Fitting a minibinder to an SMI1/KNR4 family protein

Tryptophan is the signature residue of this site on an SMI1/KNR4 family protein from Actinomycetes, where several of its broad rings lie among helices and glycine-rich loops. Our starting binder is a helical protein of 66 residues. Every structure and binding outcome here is computed, not measured.

Target: MVDEGELRRIWSGPSADERAFLVRVVFEAEDPEAVLAVARKTLAAVLGRVESWPEDDDVWTEVVPAEFIERCASEDLEPGEGAGLDASEENARWMAWWRALTPEEKRAACEGPWRLSDWLYCFDPTADGGGNDRSWWWWDAGIEASGAGWIDVATTGWPFGTGSLYWLIEASGGRDPHS

Starting binder: MEDESLTDLESKIRKFLFRILKAYGDKLSRETILEMLKDKFGDEFELLPPEFRKQIEEDIDIFAKR

This is the structural model for those sequences.
């Protein structure tokens, strides 16, 4: 579901009429302007397609900045695997992989970089149950006099799903996102 | 309904749980995670084989807020 307010705010910031309970996430970068540029383009590309979600995942490699994709985890669970498999086979292999992990390995997998497909799922309106489980919405962004970058988000409250927001920042080149 | 449909459901639920865990880490209670699964999948979650539900609950216990 596209929140036309969110997409506009990515580029233009909030209007005077808009109200929300905001959380600020701060990050470090050598070039915070570049990080924000990638983050804005990435999220805007996703939100621009919510009303007509691509069936072909190859579309995303054309519209999501390459810098973001390059930082994401490999879609292959093991090098060279997954090529030529249909969706059912991919799901079965993912499930076998997950079931084989120890509890400690499961925590590590959840703390590591995101696969692009897993990150995109957070926004997918066709996801099971008739939509995504959004817990944050882009409100505004900028750079502090100190050089630190920031993104303000509206949230569902605390806790909210910070992991996908932090990944947006990290895969765009930011470091140590925190709120 | 085909076997593919049930296998597809199990995959969707487990991937959804994985994404919740990546997004929230250890910040959610067991009860909240179960509520999220029920809200997302409804009655389909109730129809899962007992072995699968046990595995899901074991995964939740790894991450749930103490």
């Amino acid at each position: 579901m596209v929140d036309e307010g969110e997409l506009r705010r990515i580029w233009s910031g909030p209007s005077a009429d808009e109200r929300a309970f905001l959380v600020r996430v701060v990050f470090e970068a050598e070039d915070p302007e570049a990080v924000l540029a990638v983050a804005r383009k990435t999220l805007a590309a996703v939100l621009g397609r919510v009303e007509s979600w691509p069936e072909d995942d190859d579309v995303w490699t054309e519209v999501v900045p390459a810098e973001f994709i390059e930082r994401c985890a490999s879609e292959d669970l093991e090098p060279g695997e997954g090529a030529g498999l249909d969706a059912s086979e991919e799901n079965a292999r993912w499930m076998a992989w997950w079931r084989a992990l120890t509890p400690e390995e499961k925590r590590a997998a959840c703390e590591g970089p995101w696969r692009l497909s897993d990150w995109l799922y957070c926004f997918d309106p066709t996801a099971d149950g008739g939509g995504n489980d959004r817990s944050w919405w882009w409100w505004d962004a900028g750079i502090e006099a100190s050089g630190a970058g920031w993104i303000d988000v509206a949230t569902t409250g605390w806790p909210f799903g910070t992991g996908s927001l932090y990944w947006l920042i990290e895969a765009s080149g930011g470091r140590d996102p925190h709120s | 309904m085909e076997d593919e449909s049930l296998t597809d459901l199990e995959s969707k639920i487990r991937k959804f749980l994985f994404r919740i865990l990546k997004a929230y880490g250890d910040k959610l209670s067991r009860e909240t995670i179960l509520e999220m699964l029920k809200d997302k999948f409804g009655d389909e979650f109730e129809l899962l084989p007992p072995e699968f539900r046990k595995q899901i609950e074991e995964d939740i216990d790894i991450f749930a807020k103490r």

Each mutant makes replacements in the working design, the best binder so far.

1. After S11K and E44R, how well does this binder bind? Result: Probably better than before. In helix 1, position 11 trades contact with target M95 for a light touch on N91. In helix 3, E44 has no steady partner, whereas R44 forms a salt bridge with target D128. Reversing the charge near an acid plausibly helps, though neither replacement is tested alone. Both enter the working design.

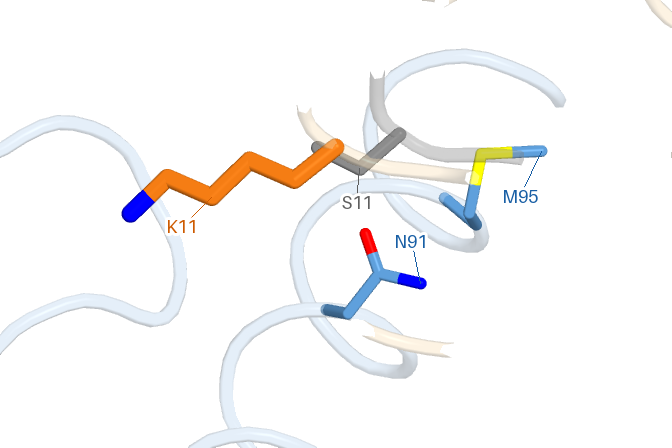
S11K beside target N91 and M95, with the old side chain gray, the new one orange and target residues blue. Each close-up shows one of several predicted models, with close polar atoms joined by dashes; only those that persist from model to model count as bonds in the text.

2. Which direction does predicted binding move with E4N and A23E? Result: It stays about flat. Near the binder's N-terminus, N4 removes a negative charge close to target D128. In helix 1, E23 keeps alanine's backbone hydrogen bonds to target T162 and G163, reaches C122 and adds hydrogen bonds to S164. These attractive contacts bring no clear gain, and neither replacement is kept.

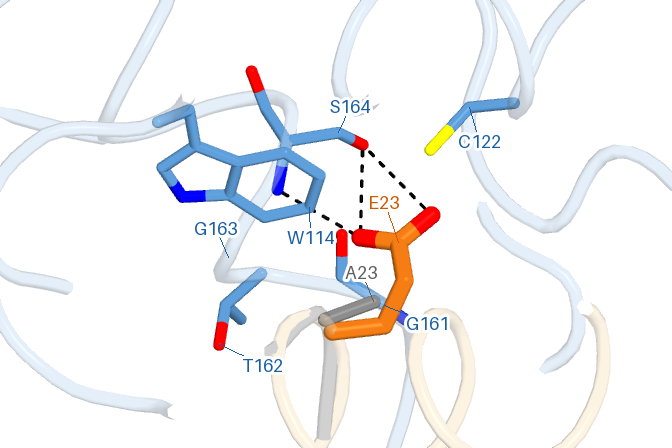
A23E with target W114, C122 and G161 through S164.

3. In the model, do R14K, F18W, K40R and D59E tighten or loosen the complex? Result: They loosen it greatly. K14 loses arginine's hydrogen bond to target N91, while the bulkier W18 reaches target W98. In helix 2, R40 keeps lysine's salt bridge to target D133. In helix 4, E59 only grazes target W98 and K106, losing aspartate's hydrogen bond and salt bridge. Those polar links may depend on exact side-chain length, but the blame cannot be divided.

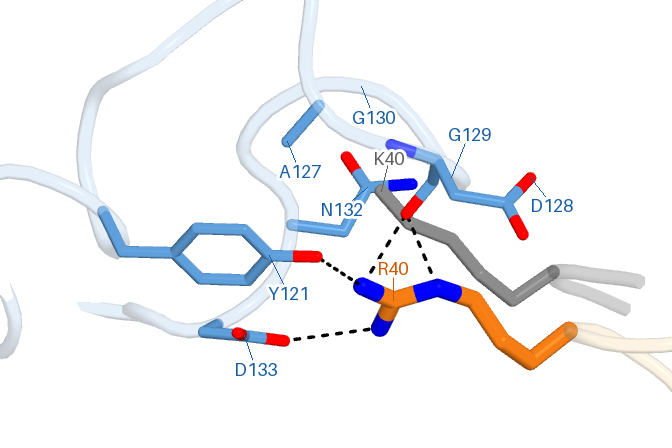
K40R near target D128, G129 and D133.

4. How well does the binder do with E4N and K15R? Result: It probably binds about as well as before. N4 again has no steady partner. In helix 1, R15 keeps lysine's salt bridge to target E78 and adds one to D118, but remains near the positive target R115. The extra pairing makes no evident difference, and the working design stands.

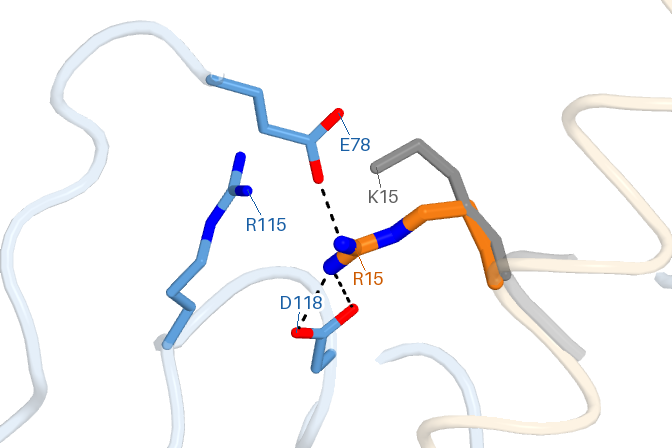
K15R among target E78, R115 and D118.

5. Which way do E4N, K15R, K22R and A23E move predicted binding? Result: Upward. R15 now pairs with target D118, lies against Y121 and hydrogen-bonds to the S117 backbone. E23 again engages target S164, and N4 sheds the charge near D128. Like lysine, R22 rests on target C110 and W114, though it keeps only the backbone hydrogen bond to G112. K22R is the new ingredient, but its own contacts don't explain the gain, which may need the combination. All four are carried forward.

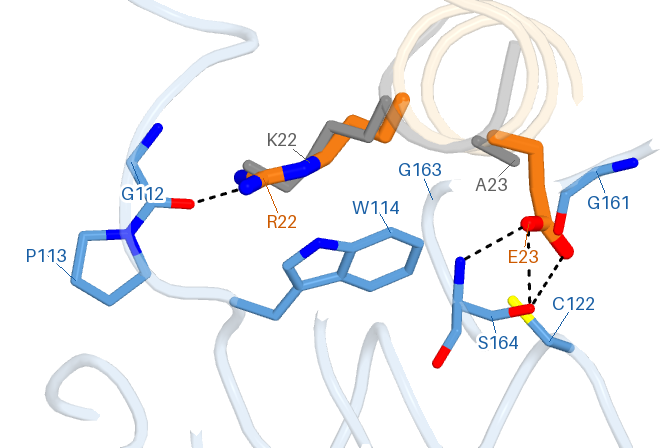
A23E and K22R with target G112, W114, C122 and S164.

6. Do E10P, R15T, F18I and R22Y tighten or loosen the modelled complex? Result: They loosen it sharply. The binder shifts its pose. P10 loses glutamate's hydrogen bond to target N91, and proline tends to disrupt helices. T15 has no steady contact, I18 gives up target W94, and Y22 loses target W114 and the bond to G112. With so much of helix 1 disturbed, no single cause stands out.

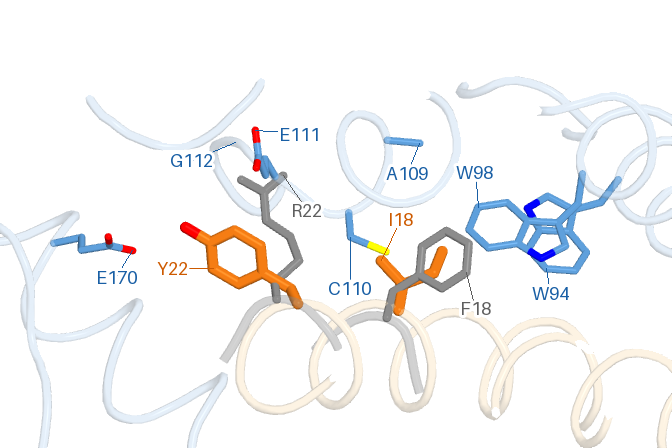
R22Y and F18I near target W94, W98, C110 and G112, with the old binder laid onto the new pose.

7. After K11R and R19E, how well does the binder bind? Result: Probably far less well. Beforehand, K11 only brushes target A87, E90 and N91, while R19, also in helix 1, lies against target Y121, C122 and N132. The mutant has no reliable pose, so its contacts are unknown. An acid at 19 may be unwelcome near target D118 and D133, but K11R could contribute.

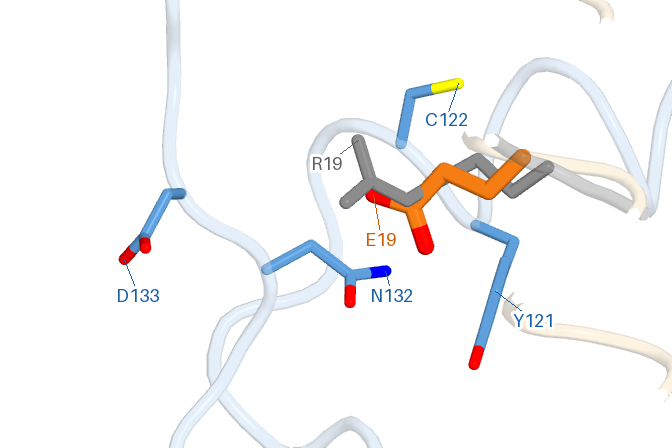
R19E near target Y121, C122, N132 and D133, with the mutant laid onto the working design's pose.

8. Where does predicted binding go with R22H and K40P? Result: Steeply downward. The shorter H22 still touches target C110 and W114, but bonds to the backbone of C110 instead of G112. P40 meets target G129, losing lysine's contact with D128 and hydrogen bond to G131. Proline may also distort helix 2, so histidine cannot be singled out.

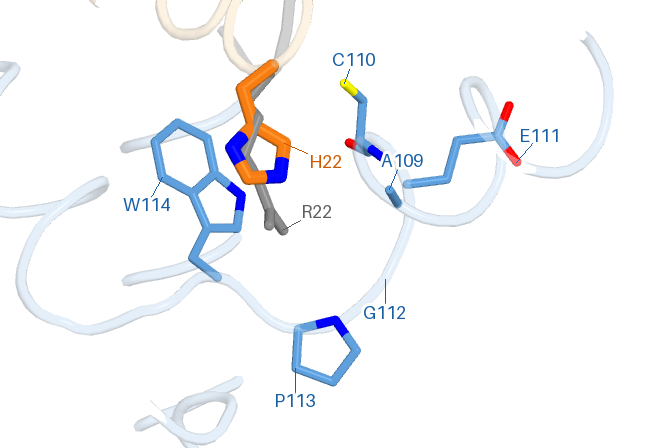
R22H beside target C110, G112 and W114.

9. In the model, do F18Y and R19Y tighten or loosen the complex? Result: Neither; it is about the same. Y18 leaves target W94 and W98 for C110 and D118. Y19 keeps arginine's contacts with target Y121 and C122 and hydrogen-bonds to the D133 backbone. Position 19 apparently can do without a positive charge, at least in this pairing. The working design is unchanged.

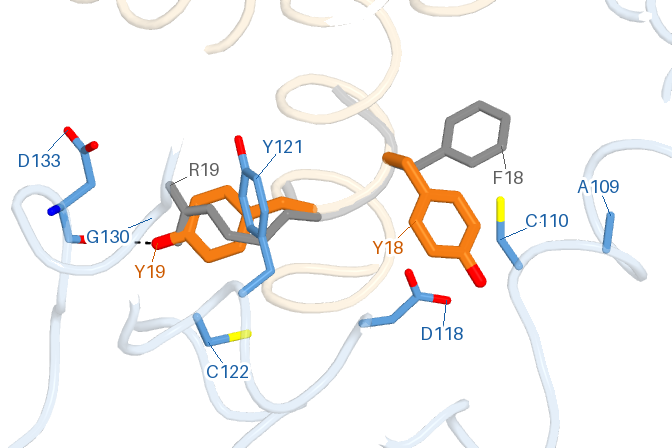
R19Y and F18Y with target C110, D118, Y121, C122 and D133.

10. With R15V and R22K, how well does the binder bind? Result: Probably less well than before. V15 still touches target Y121 but cannot make arginine's salt bridge to D118 or hydrogen bond to S117. K22 stays against target C110 and W114, moving its backbone bond from G112 to A109. The lost polar contacts at 15 are a plausible cause, though either replacement could matter.

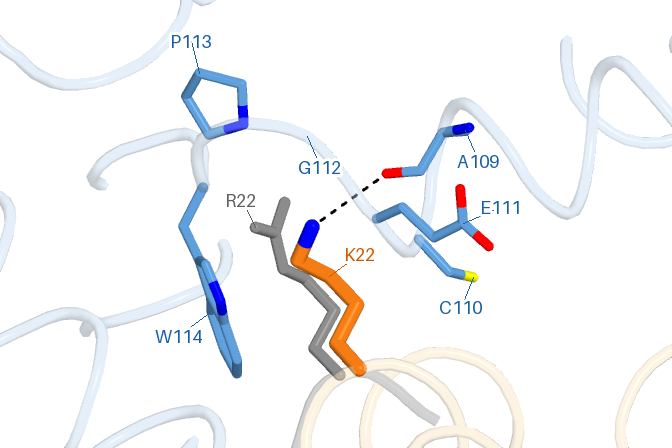
R22K beside target A109, C110, G112 and W114.

11. Which direction does predicted binding take with E2D and K27L? Result: It stays essentially level. Neither acid at binder position 2 contacts the target steadily. In the loop after helix 1, L27 lies against target W158 and P159 just as lysine does, suggesting that this spot uses lysine's hydrocarbon stem more than its charge. Neither replacement is adopted.

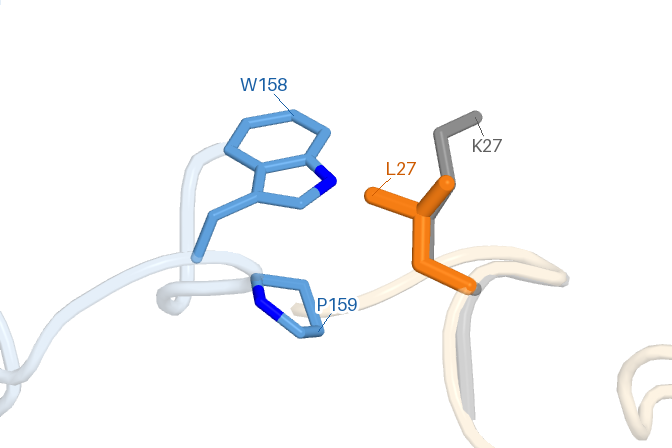
K27L against target W158 and P159.

12. Do R15S and E23K tighten or loosen the computed complex? Result: They loosen it greatly. The short S15 loses all of arginine's steady contacts. K23 keeps the backbone bonds to target T162 and G163 but turns to the D133 backbone, abandoning W114, C122 and S164. Two helix 1 footholds are eroded together, which likely explains the drop.

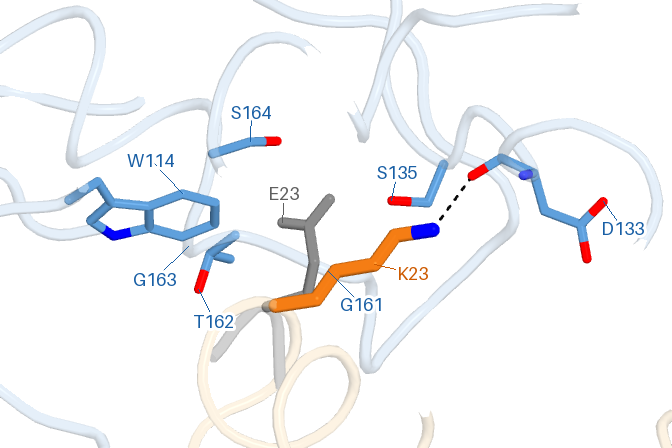
E23K with target W114, D133, G161 and S164.

13. After T7F and E23Y, how well does the binder bind? Result: Probably much less well. Early in helix 1, F7 exchanges target A87 and N91 for S88. Y23 still touches target W114 and C122 but loses the hydrogen bonds to S164 and T162. Since alanine serves at 23 without bonding to S164, bulk at either position may be the problem.

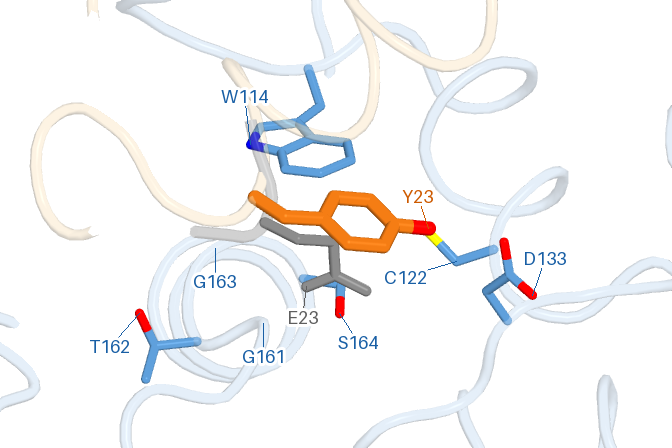
E23Y with target W114, C122, T162 and S164.

14. Which way does predicted binding move with Y24L and I62L? Result: Downward. At the end of helix 1, L24 meets the same target residues as tyrosine, P159 through G161. In helix 4, L62 keeps target P103 and R107 and adds K106. The contacts don't explain the loss, though side-chain shape may matter.

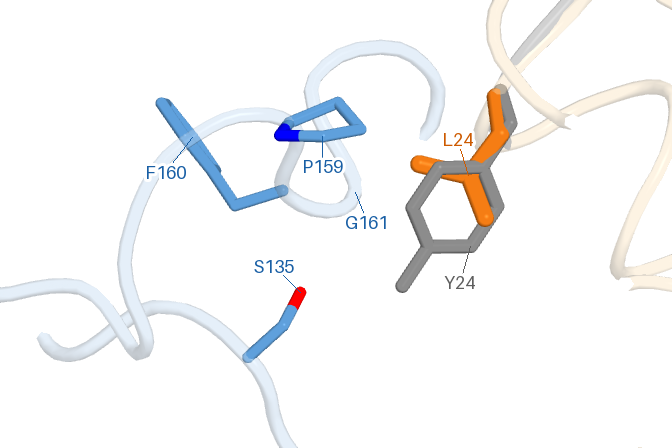
Y24L against target P159, F160 and G161.

15. In the model, do T7A, R19K, D43E and R66Q tighten or loosen the complex? Result: Neither, to any clear degree. A7 stays by target A87 and N91, and K19 preserves arginine's contacts with target Y121, C122 and N132. Position 43, in helix 3, has no steady partner either way. Q66 removes a terminal positive side chain near target R107 without evident benefit. None is kept.

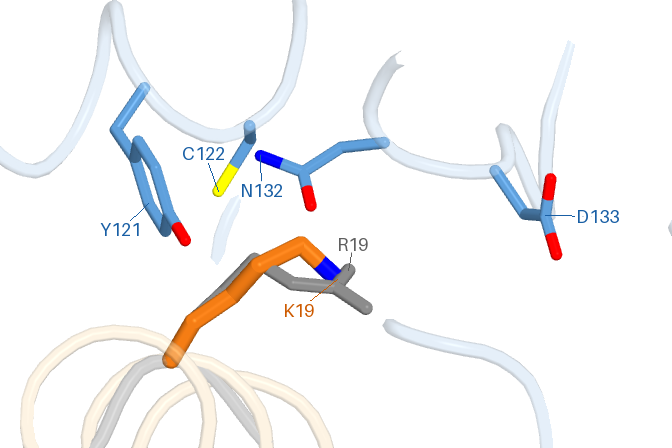
R19K with target Y121, C122, N132 and D133.

The best design is mutant 5, which carries E4N, S11K, K15R, K22R, A23E and E44R and is predicted to bind far better than the start. Its interface is confidently modelled, although R44's earlier salt bridge does not persist.

Final binder: MEDNSLTDLEKKIRRFLFRILREYGDKLSRETILEMLKDKFGDRFELLPPEFRKQIEEDIDIFAKR

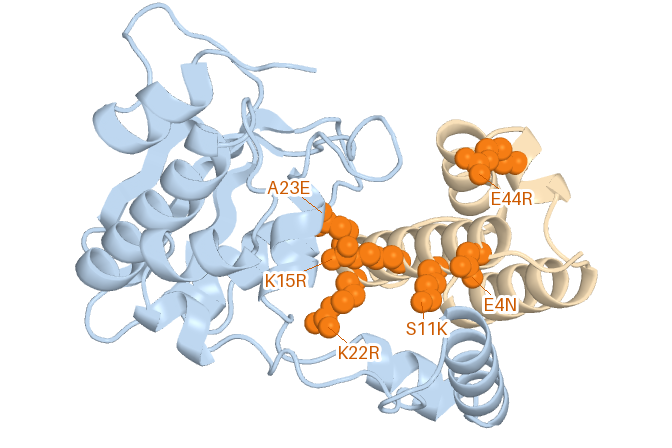
The final complex, with the target pale blue, the binder pale orange and side chains that differ from the start as orange spheres.

So what does this target want? The predictions favor a binder whose helix 1 carries much of the interface: R14 bonding to target N91, R15 reaching D118 and Y121, and R22 lying across C110 and W114. They favor phenylalanine at 18, against target W94 and W98, and arginine or lysine at 19, with tyrosines tolerated at both together. Position 23 suits glutamate or alanine, with its backbone bonded to target T162 and G163. Y24 and a lysine or leucine at 27 cover the target's W158 to G161 loop. Elsewhere, they favor keeping K40 by target D128, D59 by W98 and K106, and I62 and F63 by R107.

The warnings all come from combined replacements, so they are tentative. The predictions disfavor helix prolines at 10 and 40, a bulky ring at 7, short side chains at 15, an acid at 19, histidine or tyrosine at 22, and lysine or tyrosine at 23. Even mild-looking swaps, such as glutamate at 59 or leucine at 24 and 62, call for caution.